# Varying a nanobody against a Rhodopseudomonas toxin

The surface this nanobody covers on the Rhodopseudomonas toxin is mostly helical, with acidic and hydrophobic side chains intermixed and a neighbouring strand near the N terminus.

Target sequence: MAHNRRISPKARVDLDAIWSFIAADSEKAADAMIEQITAAFAMLTDNPNAGRLRPEISAAVRSFPVKRYLIFYVAEASGIKIIRVLHGRQDRSRQDLAP

Starting nanobody: QVQLQESGGGLVQAGGSLRLSCAASGRTSSIFSSGWYRQAPGKEREFVATINVVDSTNYADSVKGRFTISRDNAKNTVYLQMNSLKPEDTAVYYCAASPRYFGGYVPPPPSSMDYWGQGTQVTVSS

Every structure here is computed, and every verdict on binding comes from a prediction of the interface, with nothing measured. Numbering runs sequentially along each chain, without an antibody scheme. Mutations are always in the binder, and each design is made from the running best.

## R27Q and G103H

R27 in CDR1 rests against target N4, and G103 in CDR3 grazes target D31. With R27Q and G103H, predicted recognition of the toxin is poorer. No reliable pose emerges, and neither mutation can be singled out. The starting design stays.

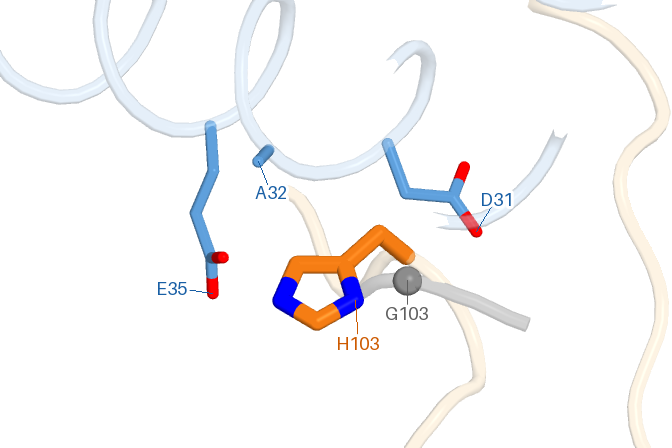
G103H laid onto the earlier pose, with the old residue gray, the new one orange, and target D31, A32 and E35 blue. Only one of the repeated predictions is pictured each time, with dashes for its possible hydrogen bonds; the text counts only contacts that most of the models share.

## V53T and Y101P

V53 in CDR2 touches target R12, while Y101 in CDR3 lies across target D31, I34, E35 and T38, hydrogen-bonding to D31. The prediction classes V53T with Y101P as strongly affinity-reducing. The pose is uncertain; losing the broadly engaged ring is a plausible cause, though V53T may contribute.

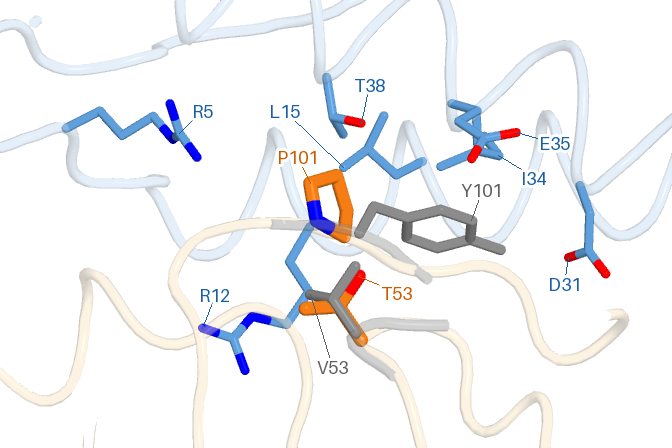
Y101P and V53T on the earlier pose, with target R5, R12, L15, D31, I34, E35 and T38.

## R27E

This mutation reverses the charge beside target N4. Given R27E, the nanobody is expected to bind about as strongly, so R27 stays. E27 finds no lasting partner, and the pose shifts, bringing binder Y105 against target D16. The N4 contact seems dispensable.

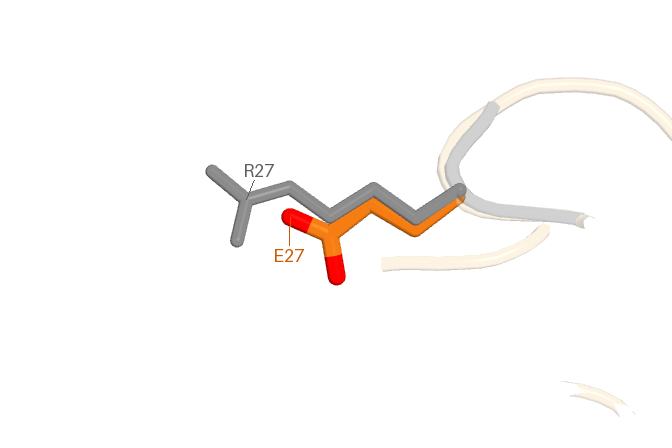
R27E, with the old binder laid onto the new pose and no target residue near enough to draw.

## F32L

F32 in CDR1 sits against target I7, T38 and F41. With F32L, computed affinity rises, and this becomes the running best.

L32 settles on target E35 and T38 in a shifted pose. Binder S29 gains a backbone hydrogen bond to target R5, while target E35 gains a salt bridge with binder R100 and a backbone hydrogen bond with binder Y101. The smaller side chain probably lets the loops seat better.

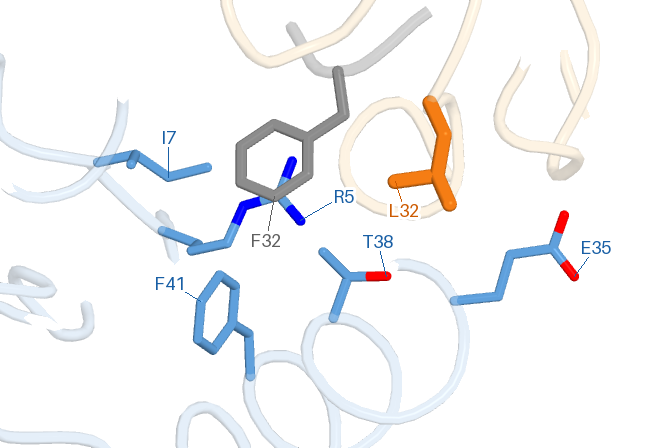
F32L with target R5, I7, E35, T38 and F41.

## V53D and Y101I

V53 now only brushes target R5, I7 and R12, and Y101 contacts target W19, D31, I34 and E35. Against the running best, V53D with Y101I is predicted to make a far poorer binder. There is no dependable pose. Isoleucine may be a poor substitute for a flat ring, but the new charge could also be responsible.

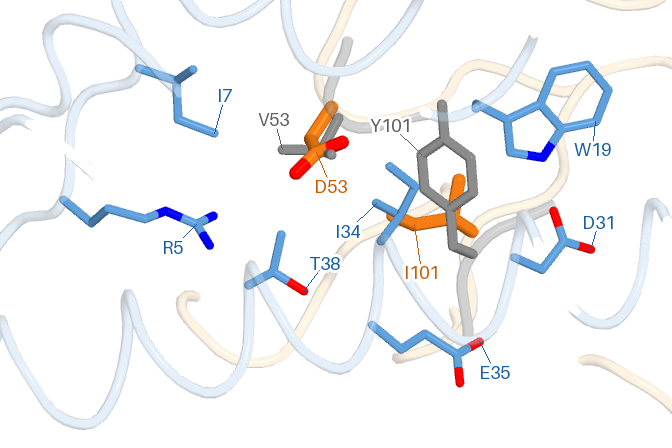
Y101I and V53D on the earlier pose, with target R5, I7, W19, D31, I34, E35 and T38.

## Y105H

Y105 in CDR3 makes only glancing contact with target E27. In the Y105H variant, modelled recognition is better, and the mutation is carried forward. H105 has no steady partner in this model, so the contacts leave the gain unexplained.

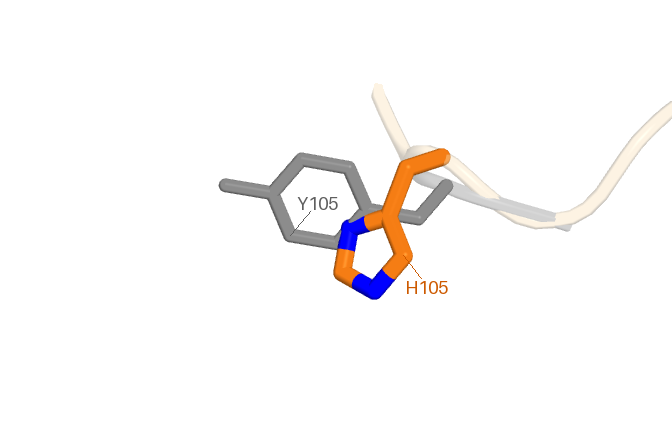
Y105H, with no target residue close enough to draw.

## V54L and Y101F

V54 in CDR2 touches target R12 and L15, and Y101 still lies against target W19, D31, I34 and E35. Together, V54L and Y101F are computed to be affinity-enhancing, and both enter the running best. L54 rests on target L15, while F101 keeps the tyrosine's contacts, including the backbone hydrogen bond to E35. Both mutations add hydrophobic character, but this design cannot apportion the credit.

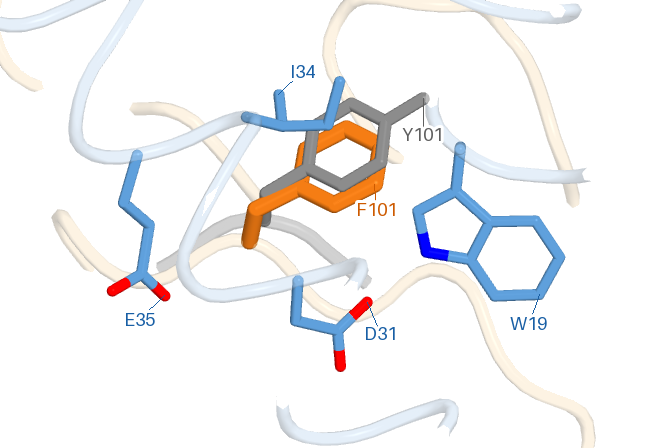
Y101F with target W19, D31, I34 and E35.

## F101Y

F101Y returns the hydroxyl to the ring lying among target W19, D31, I34 and E35. So mutated, the nanobody is predicted to bind less strongly. The contacts are unchanged, and the hydroxyl makes no hydrogen bond to the target. In this pose it probably gives up water without compensation.

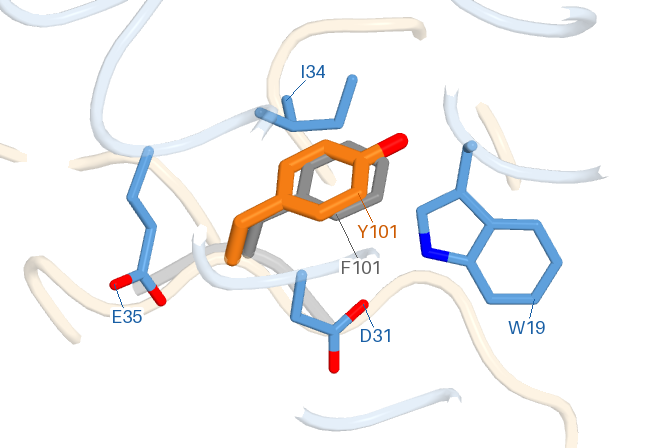
F101Y with target W19, D31, I34 and E35.

## L54V

L54V shortens the side chain resting on target L15. Computed affinity roughly matches the running best, which keeps L54. Valine still reaches L15 and also touches target D16. Either aliphatic residue seems to serve, which points to Y101F as the source of the earlier gain.

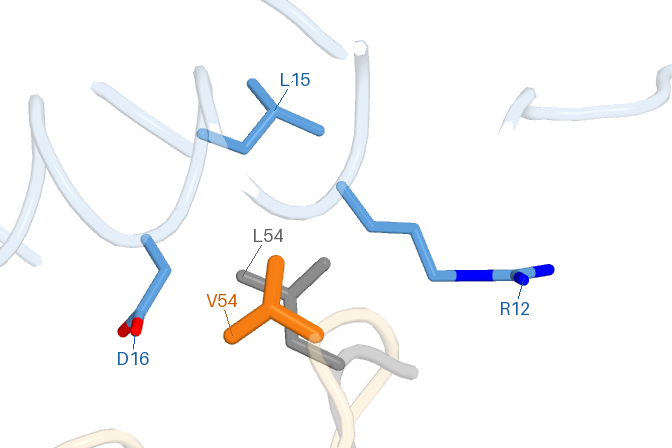
L54V with target R12, L15 and D16.

## R100T

R100 in CDR3 lies along target E35. Against the running best, R100T is predicted to leave a much poorer binder. Threonine scarcely reaches E35. The arginine's length and positive charge likely both matter beside this acidic helix.

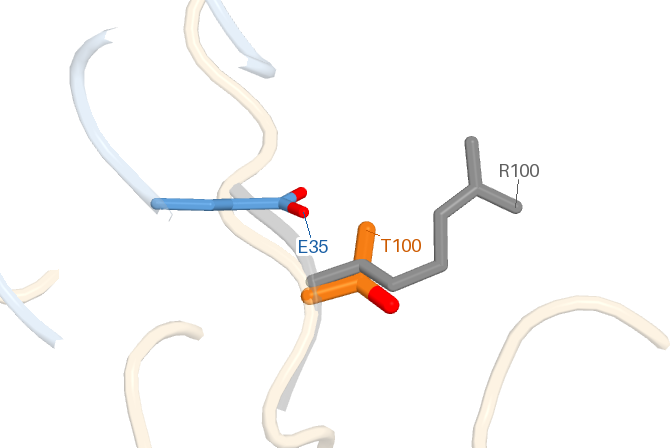
R100T with target E35.

## S29W

S29 in CDR1 makes a backbone hydrogen bond to target R5. With S29W, predicted recognition is essentially intact, and serine stays. The tryptophan loses that bond but leans on target H3, perhaps an even trade.

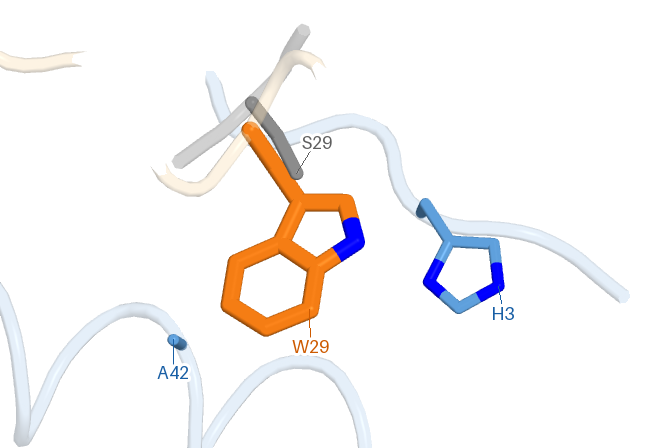
S29W with target H3 and A42.

## F101Y and G103P

F101 contacts target W19, D31, I34 and E35, and G103 makes a backbone hydrogen bond to D31. The prediction classes F101Y with G103P as about affinity-neutral, and neither is kept.

The pose shifts: P103 meets target D16 and W19, Y101 hydrogen-bonds to D16, and binder D55 loses its salt bridge with target R12. Since F101Y alone is unfavorable, proline appears to compensate, possibly by favoring a pose that gives the hydroxyl a partner.

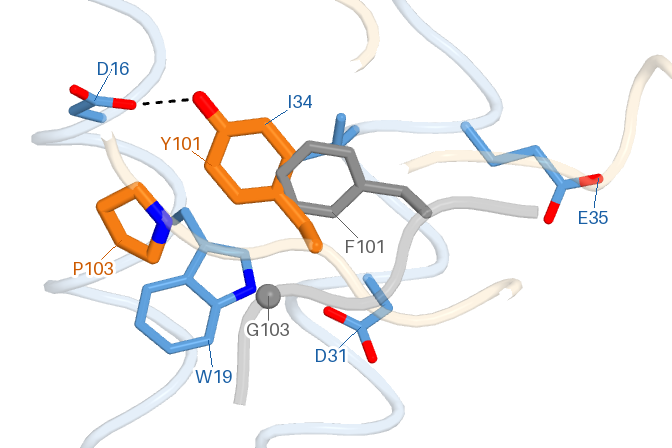
F101Y and G103P with target D16, W19, D31, I34 and E35.

## L32F

L32 rests on target E35 and T38. If L32F restores the ring, the nanobody is expected to bind far less strongly. No trustworthy pose results. This agrees with F32L and suggests that phenylalanine is too bulky for the way the loops now sit.

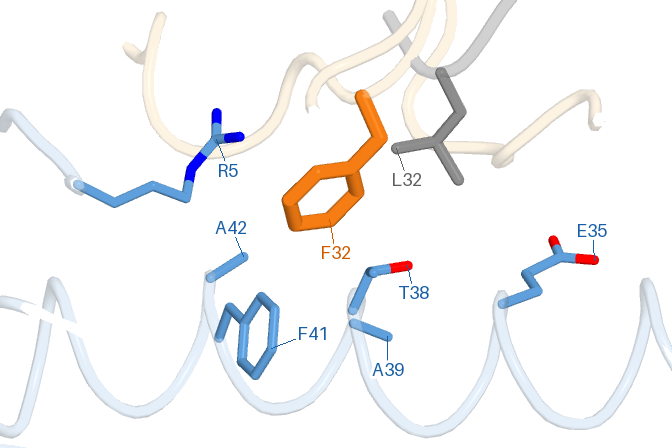
L32F with target R5, E35, T38, A39, F41 and A42.

## L54V and G103P

L54 touches target L15, and G103 has its backbone bond to target D31. With L54V and G103P, modelled affinity is about level with the running best, which stands.

V54 contacts target I7 and L15, and P103 again meets target D16 and W19 in a shifted pose. Binder D55 loses its salt bridge, and F101 loses its contact with target D31 and its backbone bond to target E35. The new packing may offset those losses.

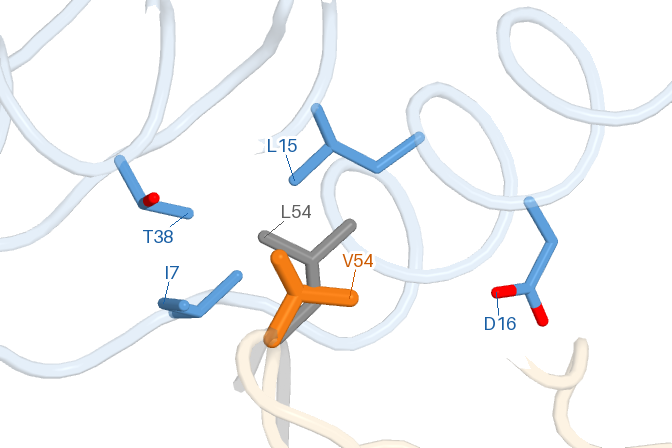
L54V, with the old binder laid onto the new pose, beside target I7, L15, D16 and T38.

## L54V and H105Y

In the running best, L54 sits on target L15 and H105 now hydrogen-bonds to target E27. L54V with H105Y is predicted to make a poorer binder. The pose shifts, with V54 on target L15 and D16 and Y105 only skimming E27. Because L54V alone is neutral, H105Y is the likelier cause, perhaps through the lost hydrogen bond.

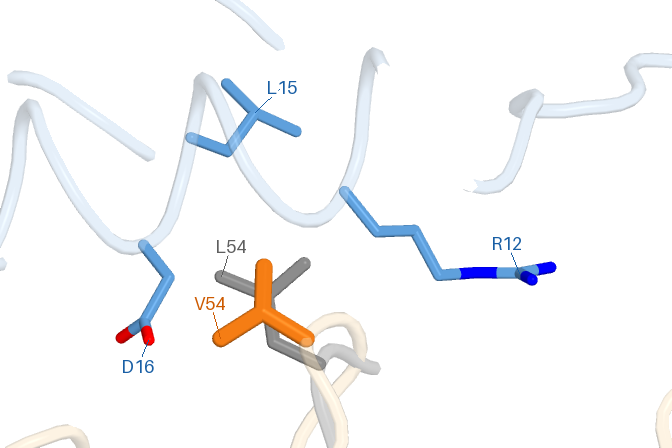
L54V with target R12, L15 and D16.

## F101L

F101L removes the aromatic ring lying against target W19, D31, I34 and E35. Predicted recognition is far poorer, and the binder cannot be placed reliably. Hydrophobicity alone seems insufficient here; spanning these residues probably takes a broad, flat side chain.

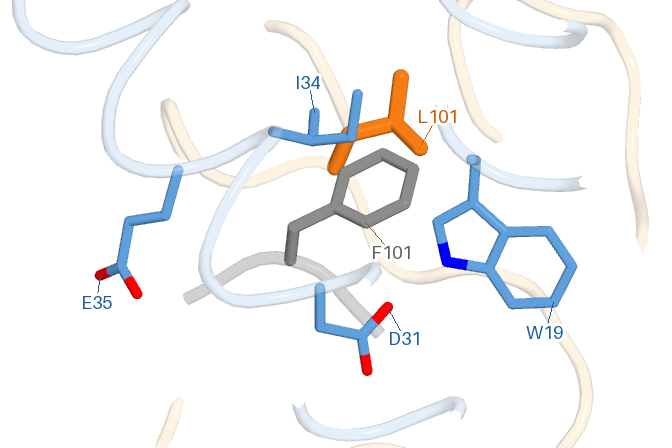
F101L with target W19, D31, I34 and E35.

## S29T

S29T adds a methyl group to the residue that makes a backbone bond with target R5. It is computed to be roughly affinity-neutral and is not kept. T29 only brushes R5, so, as with tryptophan, losing that bond appears to cost little.

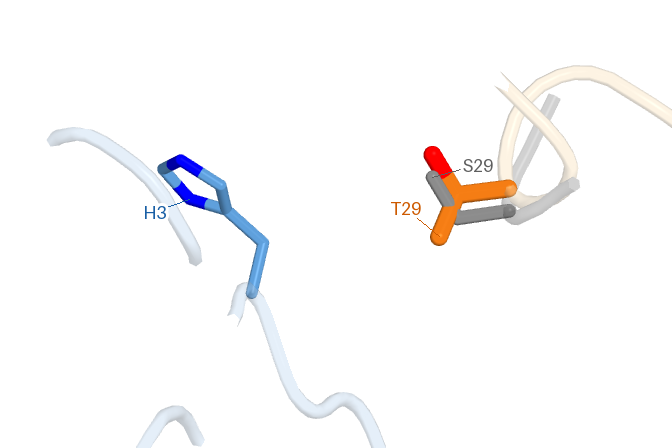
S29T with target H3.

## P99K

P99, early in CDR3, just grazes target E35. With P99K, the nanobody is expected to bind less strongly. The lysine finds no stable partner despite the acidic surface, and the pose shifts. Proline may serve mainly to shape the loop that presents R100 and F101.

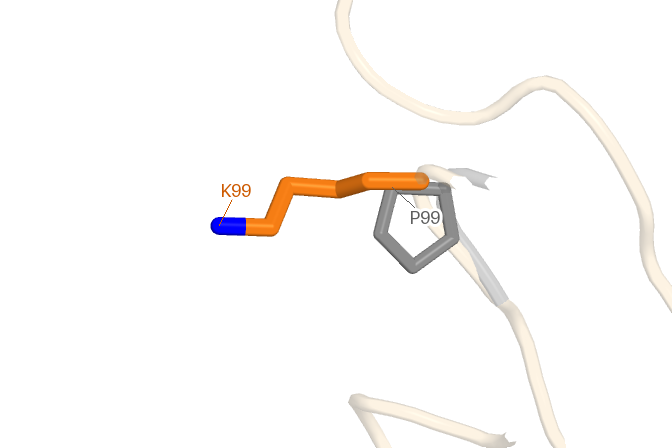
P99K, with no target residue near enough to draw.

## G103H

G103H adds a ring where glycine makes its backbone bond to target D31. Computed affinity falls far below that of the running best. H103 lies against target W19 in a shifted pose, without the D31 bond. Proline gives up that bond too and is tolerated, so histidine's bulk or backbone preferences may be the difficulty.

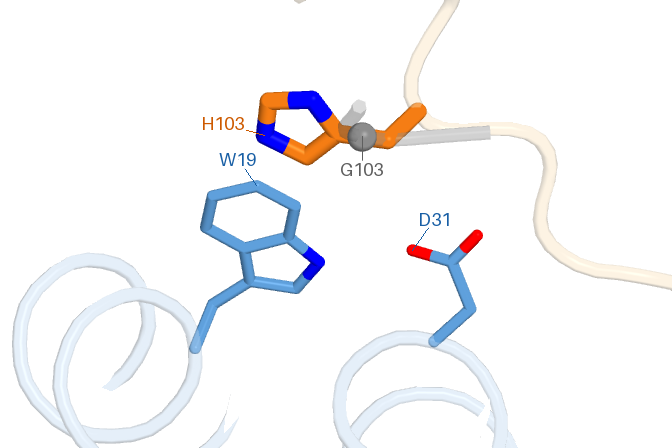
G103H with target W19 and D31.

## The best design: F32L, V54L, Y101F and Y105H

The best design overall carries these four mutations and is predicted to bind far better than the start, although its modelled interface is only moderately confident.

Its sequence: QVQLQESGGGLVQAGGSLRLSCAASGRTSSILSSGWYRQAPGKEREFVATINVLDSTNYADSVKGRFTISRDNAKNTVYLQMNSLKPEDTAVYYCAASPRFFGGHVPPPPSSMDYWGQGTQVTVSS

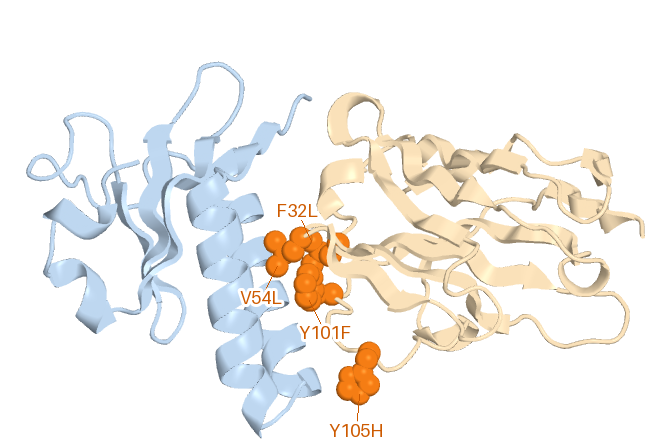
The whole complex, with the target pale blue, the binder pale orange and side chains that differ from the start as orange spheres.

## What this target wants from a binder

The predictions favor an interface carried by CDR3. Binder position 101 wants an aromatic ring, preferably phenylalanine, against target W19, D31, I34 and E35, with arginine at 100 alongside E35. Around them, the models prefer proline at 99, glycine at 103 for the backbone bond to target D31, and histidine over tyrosine at 105, near target E27. Proline at 103 is tolerated in a shifted pose, though it is tested only alongside other mutations.

In CDR1, the predictions favor leucine at 32 against target E35 and T38, while position 29 is permissive and 27 accepts glutamate in the starting design. In CDR2, either leucine or valine at 54 covers target L15, and binder D55 pairs with target R12.

The changes to avoid, by these predictions, are losing the ring at 101, replacing the arginine at 100 with a short neutral residue, and placing phenylalanine at 32, histidine at 103 or lysine at 99.